The binder covers a patch of β-strands and adjoining loops, with a helix at its edge, on a phage protein from Streptococcus. Aromatic and other nonpolar side chains share this surface with basic and polar ones.

The target sequence, possibly a single domain of the protein, is: MRFADRVDLVAVTKERYDPDLGEYVGKDEQSLRVPAYVMDMSLDRQKLVYGEFKKDTKTVFLKRKPSFVFSKILYKGKPYKVTAEKQSDTVFYLEGDDSLG

The starting design, a helical minibinder of 93 residues, is: SEEEEIKELFRLFLKLLDILEAQGKKDYVEKLVKYMRLFLAILDGEEDEEEEEDEEEFRRFMRELSRENPDFRRFFELMEKLIRRARERRRSQ

Every structure and effect on binding here is a computed guess, presumably a sensible one, rather than a measurement. Each mutant is made from, and compared with, the best design so far, called the reference.

## Mutant 1: F10Y, E46K

With F10Y in helix 1 and E46K in a loop, the binder ranks lower than the starting design. One mutation adds a hydroxyl to a ring and the other reverses a charge. Neither design can be placed reliably on the target, so contacts offer no explanation. The starting design remains the reference.

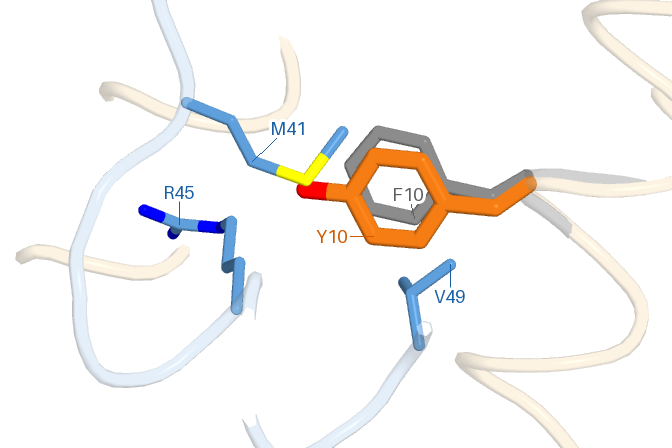
F10Y near target M41, R45 and V49, with the old binder laid onto the new pose, the old side chain gray, the new one orange and target residues blue. Here and below, any dashes link polar atoms that lie close in one sampled model; a bond that most other predictions lack is treated as absent in the text.

## Mutant 2: R37Q, L40M

R37Q and L40M, both in helix 2, give a far better predicted binder, which becomes the reference. A definite pose emerges. Binder Q37 rests on target F61 and hydrogen-bonds to the backbone of L62 and K63, while binder M40 lies against target R2, F3 and Y37.

Removing arginine may relieve repulsion from the target's basic K63–R64–K65 loop, and flexible methionine may adapt well to the aromatic rings. The two contributions cannot be separated.

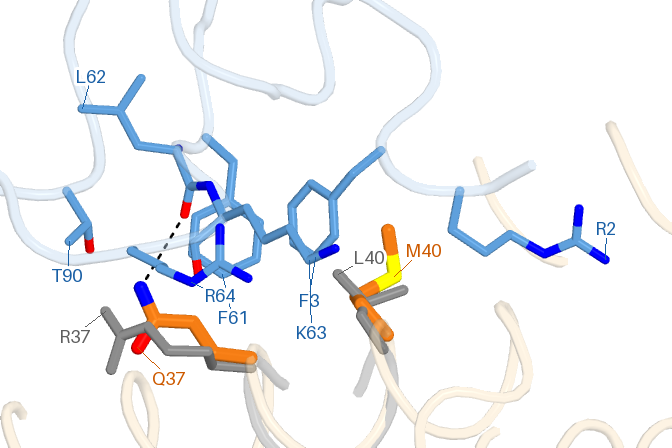
R37Q and L40M with target R2, F3, F61, L62 and K63.

## Mutant 3: R11E, V33N, Q37D

The combination of R11E, V33N and Q37D is computed to be unfavorable and is dropped. Binder E11 sits more closely on target M39 than arginine does, and position 33 still meets target S88. Binder D37, however, only grazes target K63, giving up glutamine's hydrogen bonds and its contact with F61. Aspartate may be too short to fill this site. Binder F10, F13 and M36 also lose contacts with the target's strands.

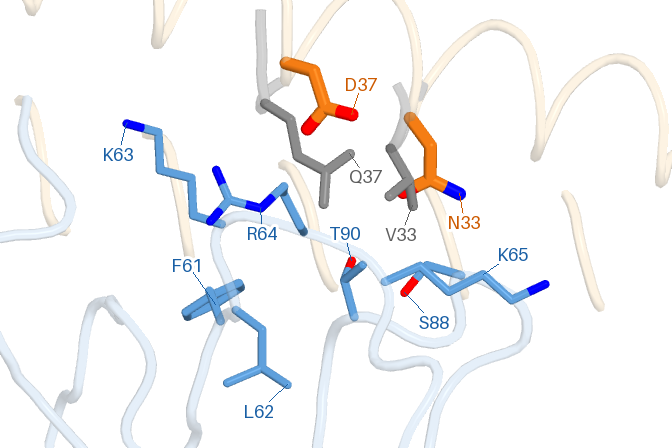
Q37D and V33N with target F61, L62, K63 and S88.

## Mutant 4: Q37E, D44E

Q37E with D44E sharply reduces predicted binding, so the reference stands. Binder E44 trades contacts with target M1 and R2 for a hydrogen bond to the F3 backbone and a salt bridge with K63. Binder E37 merely skims the basic loop, despite its complementary charge. Glutamate matches glutamine in size but cannot donate a hydrogen bond, and its charge may be costly to bury here.

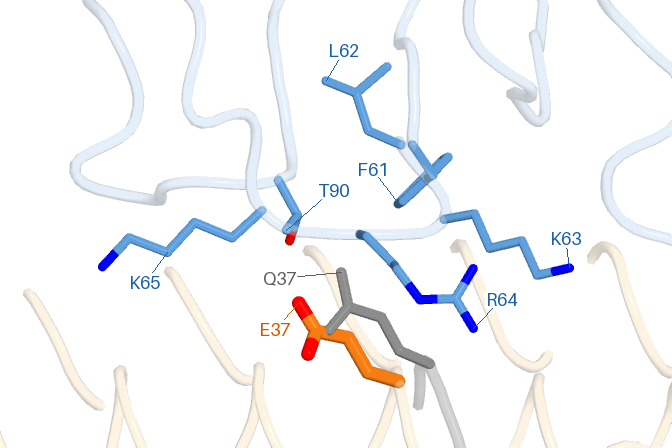
Q37E beside target F61 through K65 and T90.

## Mutant 5: I6V, L43A

When I6V and L43A shorten two nonpolar side chains, the modelled interface improves, and both are kept. Each position leaves target R2 and meets F3. Binder V6 also retains target Y37 and adds M1, while binder F10 reaches target F3 at the expense of M39 and T59. The smaller side chains plausibly let both helices settle around the F3 ring.

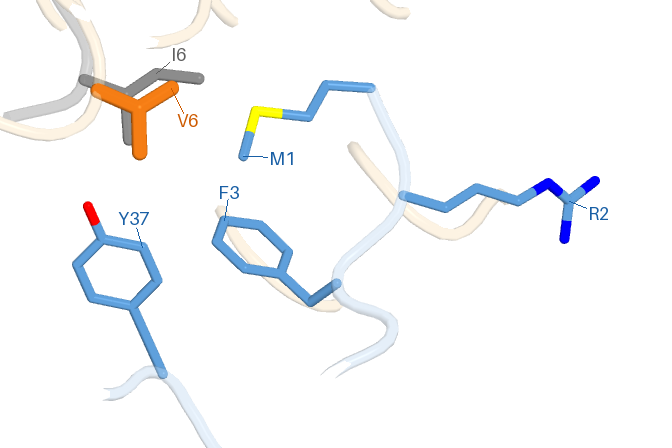
I6V among target M1, R2, F3 and Y37.

## Mutant 6: R11E, E21N, V33A

The mutant carrying R11E, E21N and V33A ranks higher and takes over as the reference. Binder E21 forms a salt bridge with target K86, whereas N21 hydrogen-bonds to both the backbone and side chain of target Q87. Binder L17 and D18 likewise move from K86 to Q87. Binder position 11 stays on target M39, and A33 makes only faint contact.

An amide can both donate and accept hydrogen bonds, which may suit it to Q87, although no single mutation can claim the gain.

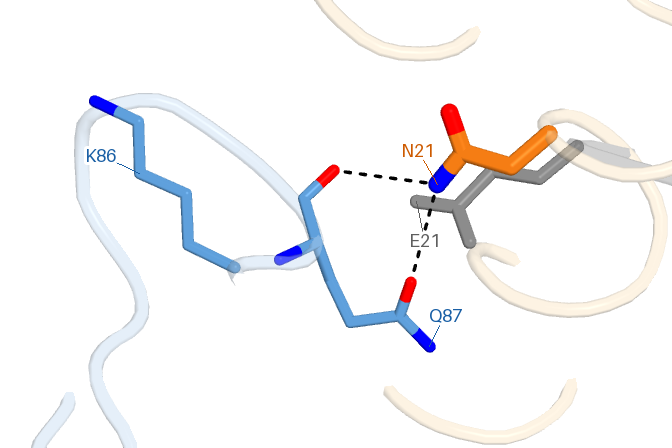
E21N with target K86 and Q87.

## Mutant 7: D18S, Q37M, R89K

After D18S, Q37M and R89K, the modelled interface deteriorates badly, and none is retained. Binder S18 offers target R45 a hydrogen bond in place of a salt bridge. Binder M37 abandons target K63 for F3, from which binder V6 and F39 withdraw. Position 89 loses just a marginal contact. Either the missing charge pair or a rearrangement around F3 could be responsible.

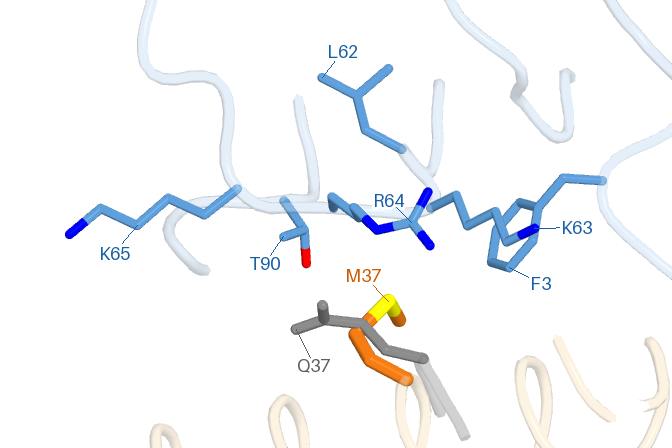
Q37M with target F3, L62 through K65 and T90.

## Mutant 8: D18L, N21L, F39M

D18L, N21L and F39M make a much poorer predicted binder, which is set aside. The leucines still touch target R45 and Q87, but their side chains cannot reproduce the salt bridge and hydrogen bonds. The binder's new methionine loses phenylalanine's hold on target M1 and F3, and binder V6 comes away too. Both the polar and nonpolar parts of the interface appear to suffer.

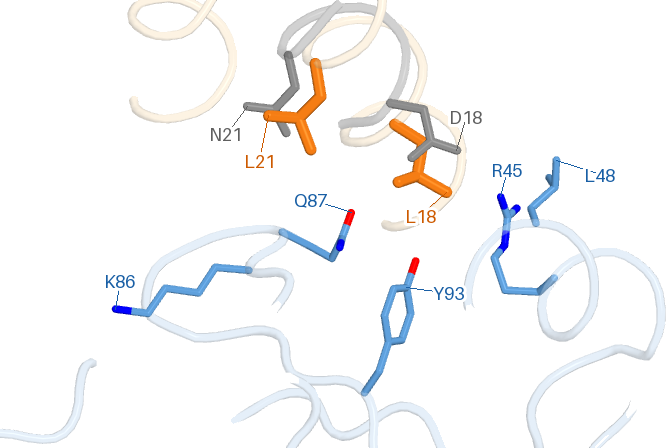
D18L and N21L near target R45, L48, K86, Q87 and Y93.

## Mutant 9: L17M, F58E

Pairing L17M with F58E reduces predicted binding, and the reference is retained. Binder M17 contacts target Q87 just as leucine does, and position 58, in helix 3, stays off the target. Elsewhere, binder L14 loses target R45, and binder Q37 loses its hydrogen bond. Glutamate in place of phenylalanine might disturb the binder's own fold, but contacts at the mutated sites do not explain the result.

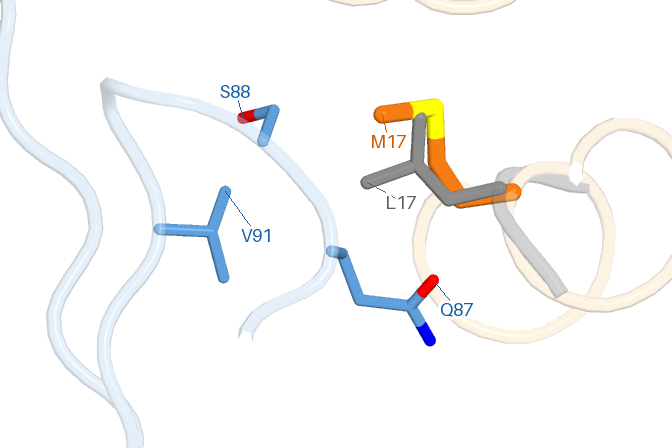
L17M beside target Q87, S88 and V91.

## Mutant 10: Q37L, K81R

Q37L and K81R leave predicted binding essentially unchanged and are not adopted. Binder L37 lies against target K63 and T90 without glutamine's hydrogen bond, and position 81 is away from the interface. That bond therefore seems dispensable in this reference. What glutamine and leucine share is an uncharged side chain that stays seated on the loop, whereas aspartate, glutamate and methionine all lose close contact with it.

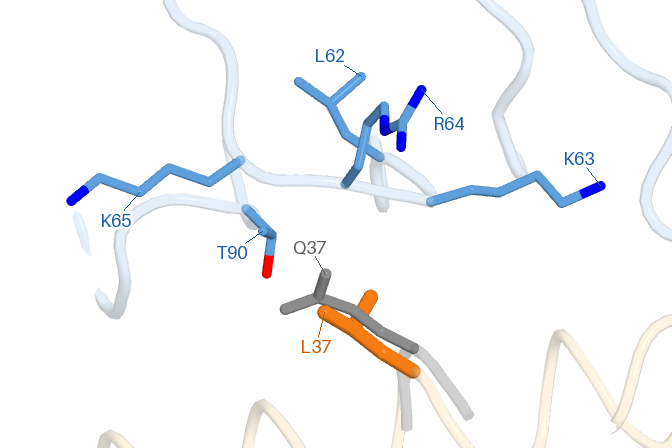
Q37L with target L62 through K65 and T90.

## Mutant 11: E11D, A33V, D44Q

Together, E11D, A33V and D44Q are computed to be strongly unfavorable and are discarded. The shorter binder D11 no longer reaches target M39, and V33 makes only glancing contacts. In the reference, binder D44 touches target F3, hydrogen-bonds to its backbone and pairs with K63. Q44 exchanges all of this for contact with target R2. Binder V6 and F10 also leave F3, suggesting that the acid helps hold this region in register.

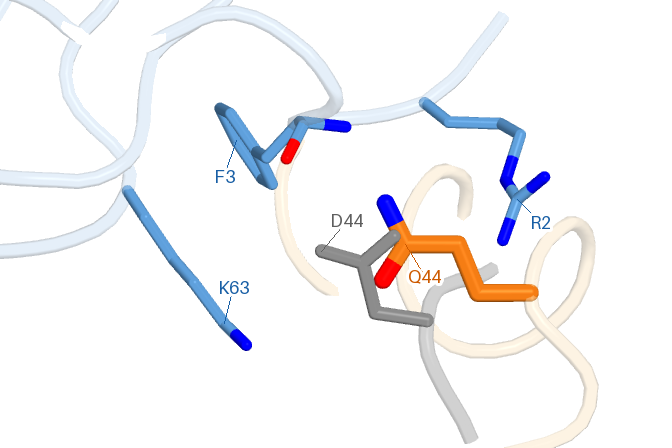
D44Q with target R2, F3 and K63.

## Mutant 12: E2N, M40I

With E2N and M40I, the design ranks far lower, and neither is carried forward. Binder position 2 loses only a weak touch on target M1. Binder I40 keeps target F3 and K63 but misses L62, which methionine reaches. Target F3 also loses its contact with binder V6 and its hydrogen bond to D44. Shorter, β-branched isoleucine may fit poorly where a slender chain can thread through.

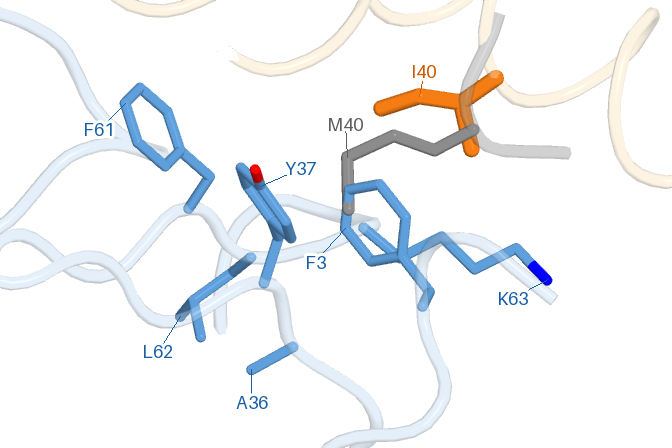
M40I among target F3, Y37, F61, L62 and K63.

## Mutant 13: K7A, E11L, R89F

K7A, E11L and R89F produce a design that ranks about level with the reference, which stays in place. Binder positions 7 and 89 only brush the target before and after, and L11 meets target M39 as glutamate does. These sites look permissive, even though binder V6, L14 and Q37 lose some contact.

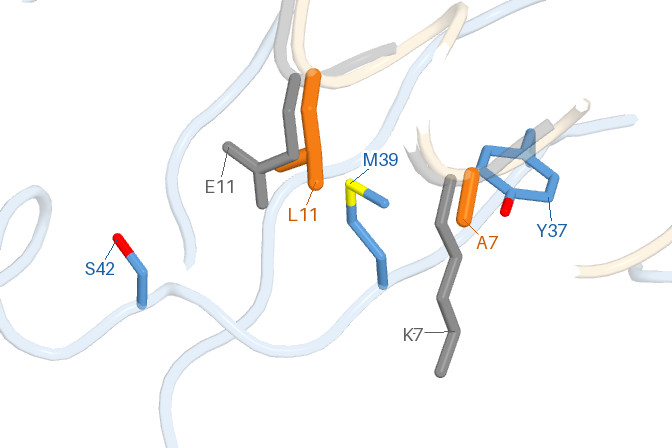
E11L and K7A near target Y37, M39 and S42.

## Mutant 14: E2D, F10R, E46R

Introducing E2D, F10R and E46R greatly reduces predicted binding. The mutant has no reliable pose and is rejected, leaving only the reference's contacts as clues. There, binder F10 nestles among target F3, Y37, M39 and F61, a nonpolar setting likely to resist a buried charge. Binder E46 pairs with target K63, which arginine could repel. E2D is a mild change at the periphery and seems the least likely cause.

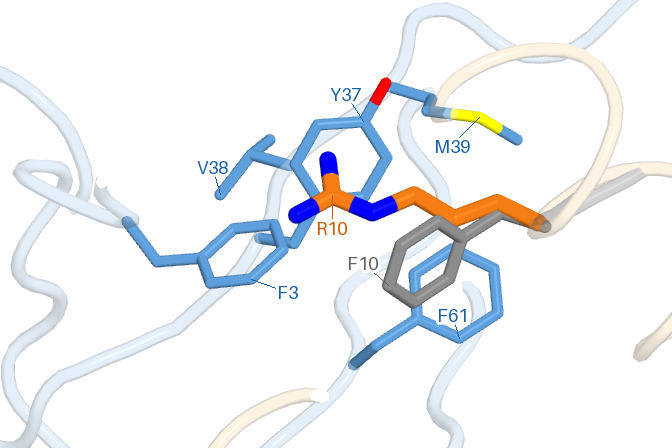
F10R with target F3, Y37, M39 and F61, the mutant laid onto the reference's pose.

## Mutant 15: Y28A, E46D

Y28A plus E46D is computed to be roughly neutral, so the reference is kept. Binder position 28 has no lasting contact with the target in either form. Binder D46 preserves the salt bridge to target K63, suggesting that this loop position can accommodate a shorter acid.

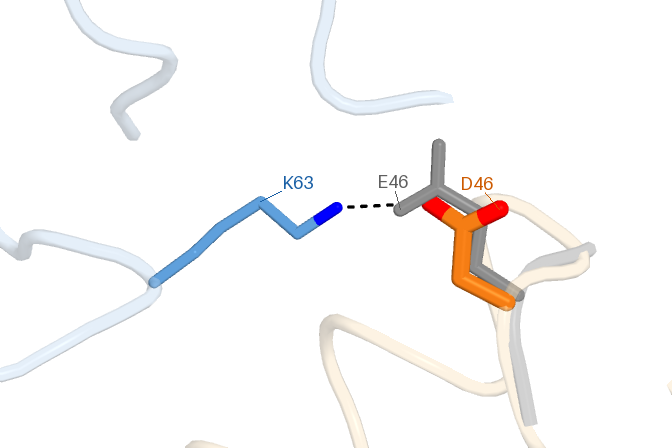
E46D beside target K63.

## Mutant 16: F13A, E30D, R89E

With F13A, E30D and R89E, predicted binding is about the same, and the reference does not change. Binder A13 retains target F61 but loses V91, while position 30 remains out of contact. Binder E89 gains a hydrogen bond to the backbone of target M1, and binder M36 and M40 now meet target F61. The ring at position 13 may be dispensable, or these gains may mask its loss.

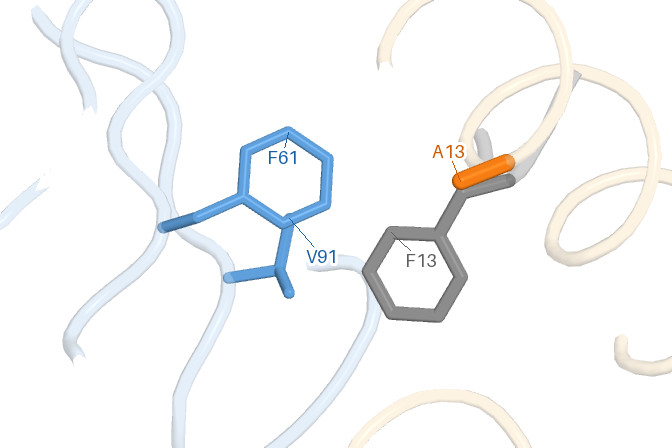
F13A with target F61 and V91.

## What the predictions favor

The best design is mutant 6, which ranks far higher than the start and has a confidently predicted interface. It carries I6V, R11E, E21N, V33A, R37Q, L40M and L43A.

Its sequence is: SEEEEVKELFELFLKLLDILNAQGKKDYVEKLAKYMQLFMAIADGEEDEEEEEDEEEFRRFMRELSRENPDFRRFFELMEKLIRRARERRRSQ

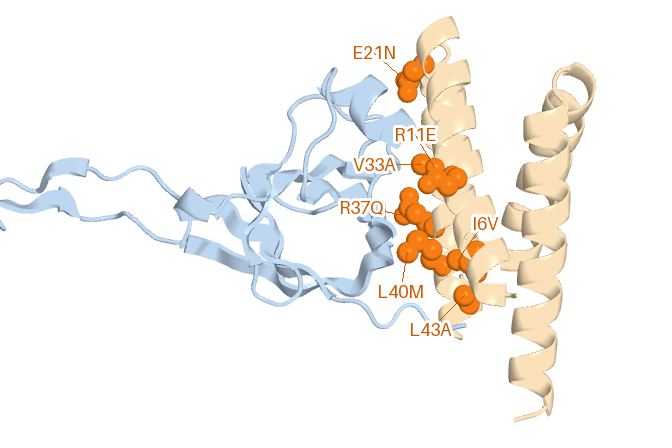
The whole final complex, with the target pale blue, the binder pale orange and side chains that differ from the start as orange spheres.

Since every mutant combines mutations, preferences at single positions are inferences. The predictions chiefly favor a close nonpolar fit around target F3, Y37 and F61. The binder supplies aromatic F10 and F39, compact V6 and A43, and flexible M40. Contact between binder V6 and target F3 disappears in several of the poorest mutants.

Around this center, the predictions favor matched polar partners: an acid at binder position 18 for target R45, an amide at 21 for target Q87, and acids at 44 and 46 for target K63. Binder position 37 does best with glutamine or leucine resting against the basic loop. Positions 7, 28, 30, 81 and 89 appear to allow more freedom.

The binder changes that the predictions suggest avoiding are arginine at 10, an acid or methionine at 37, β-branching at 40, leucines at 18 and 21, and removal of the negative charges facing target R45 and K63.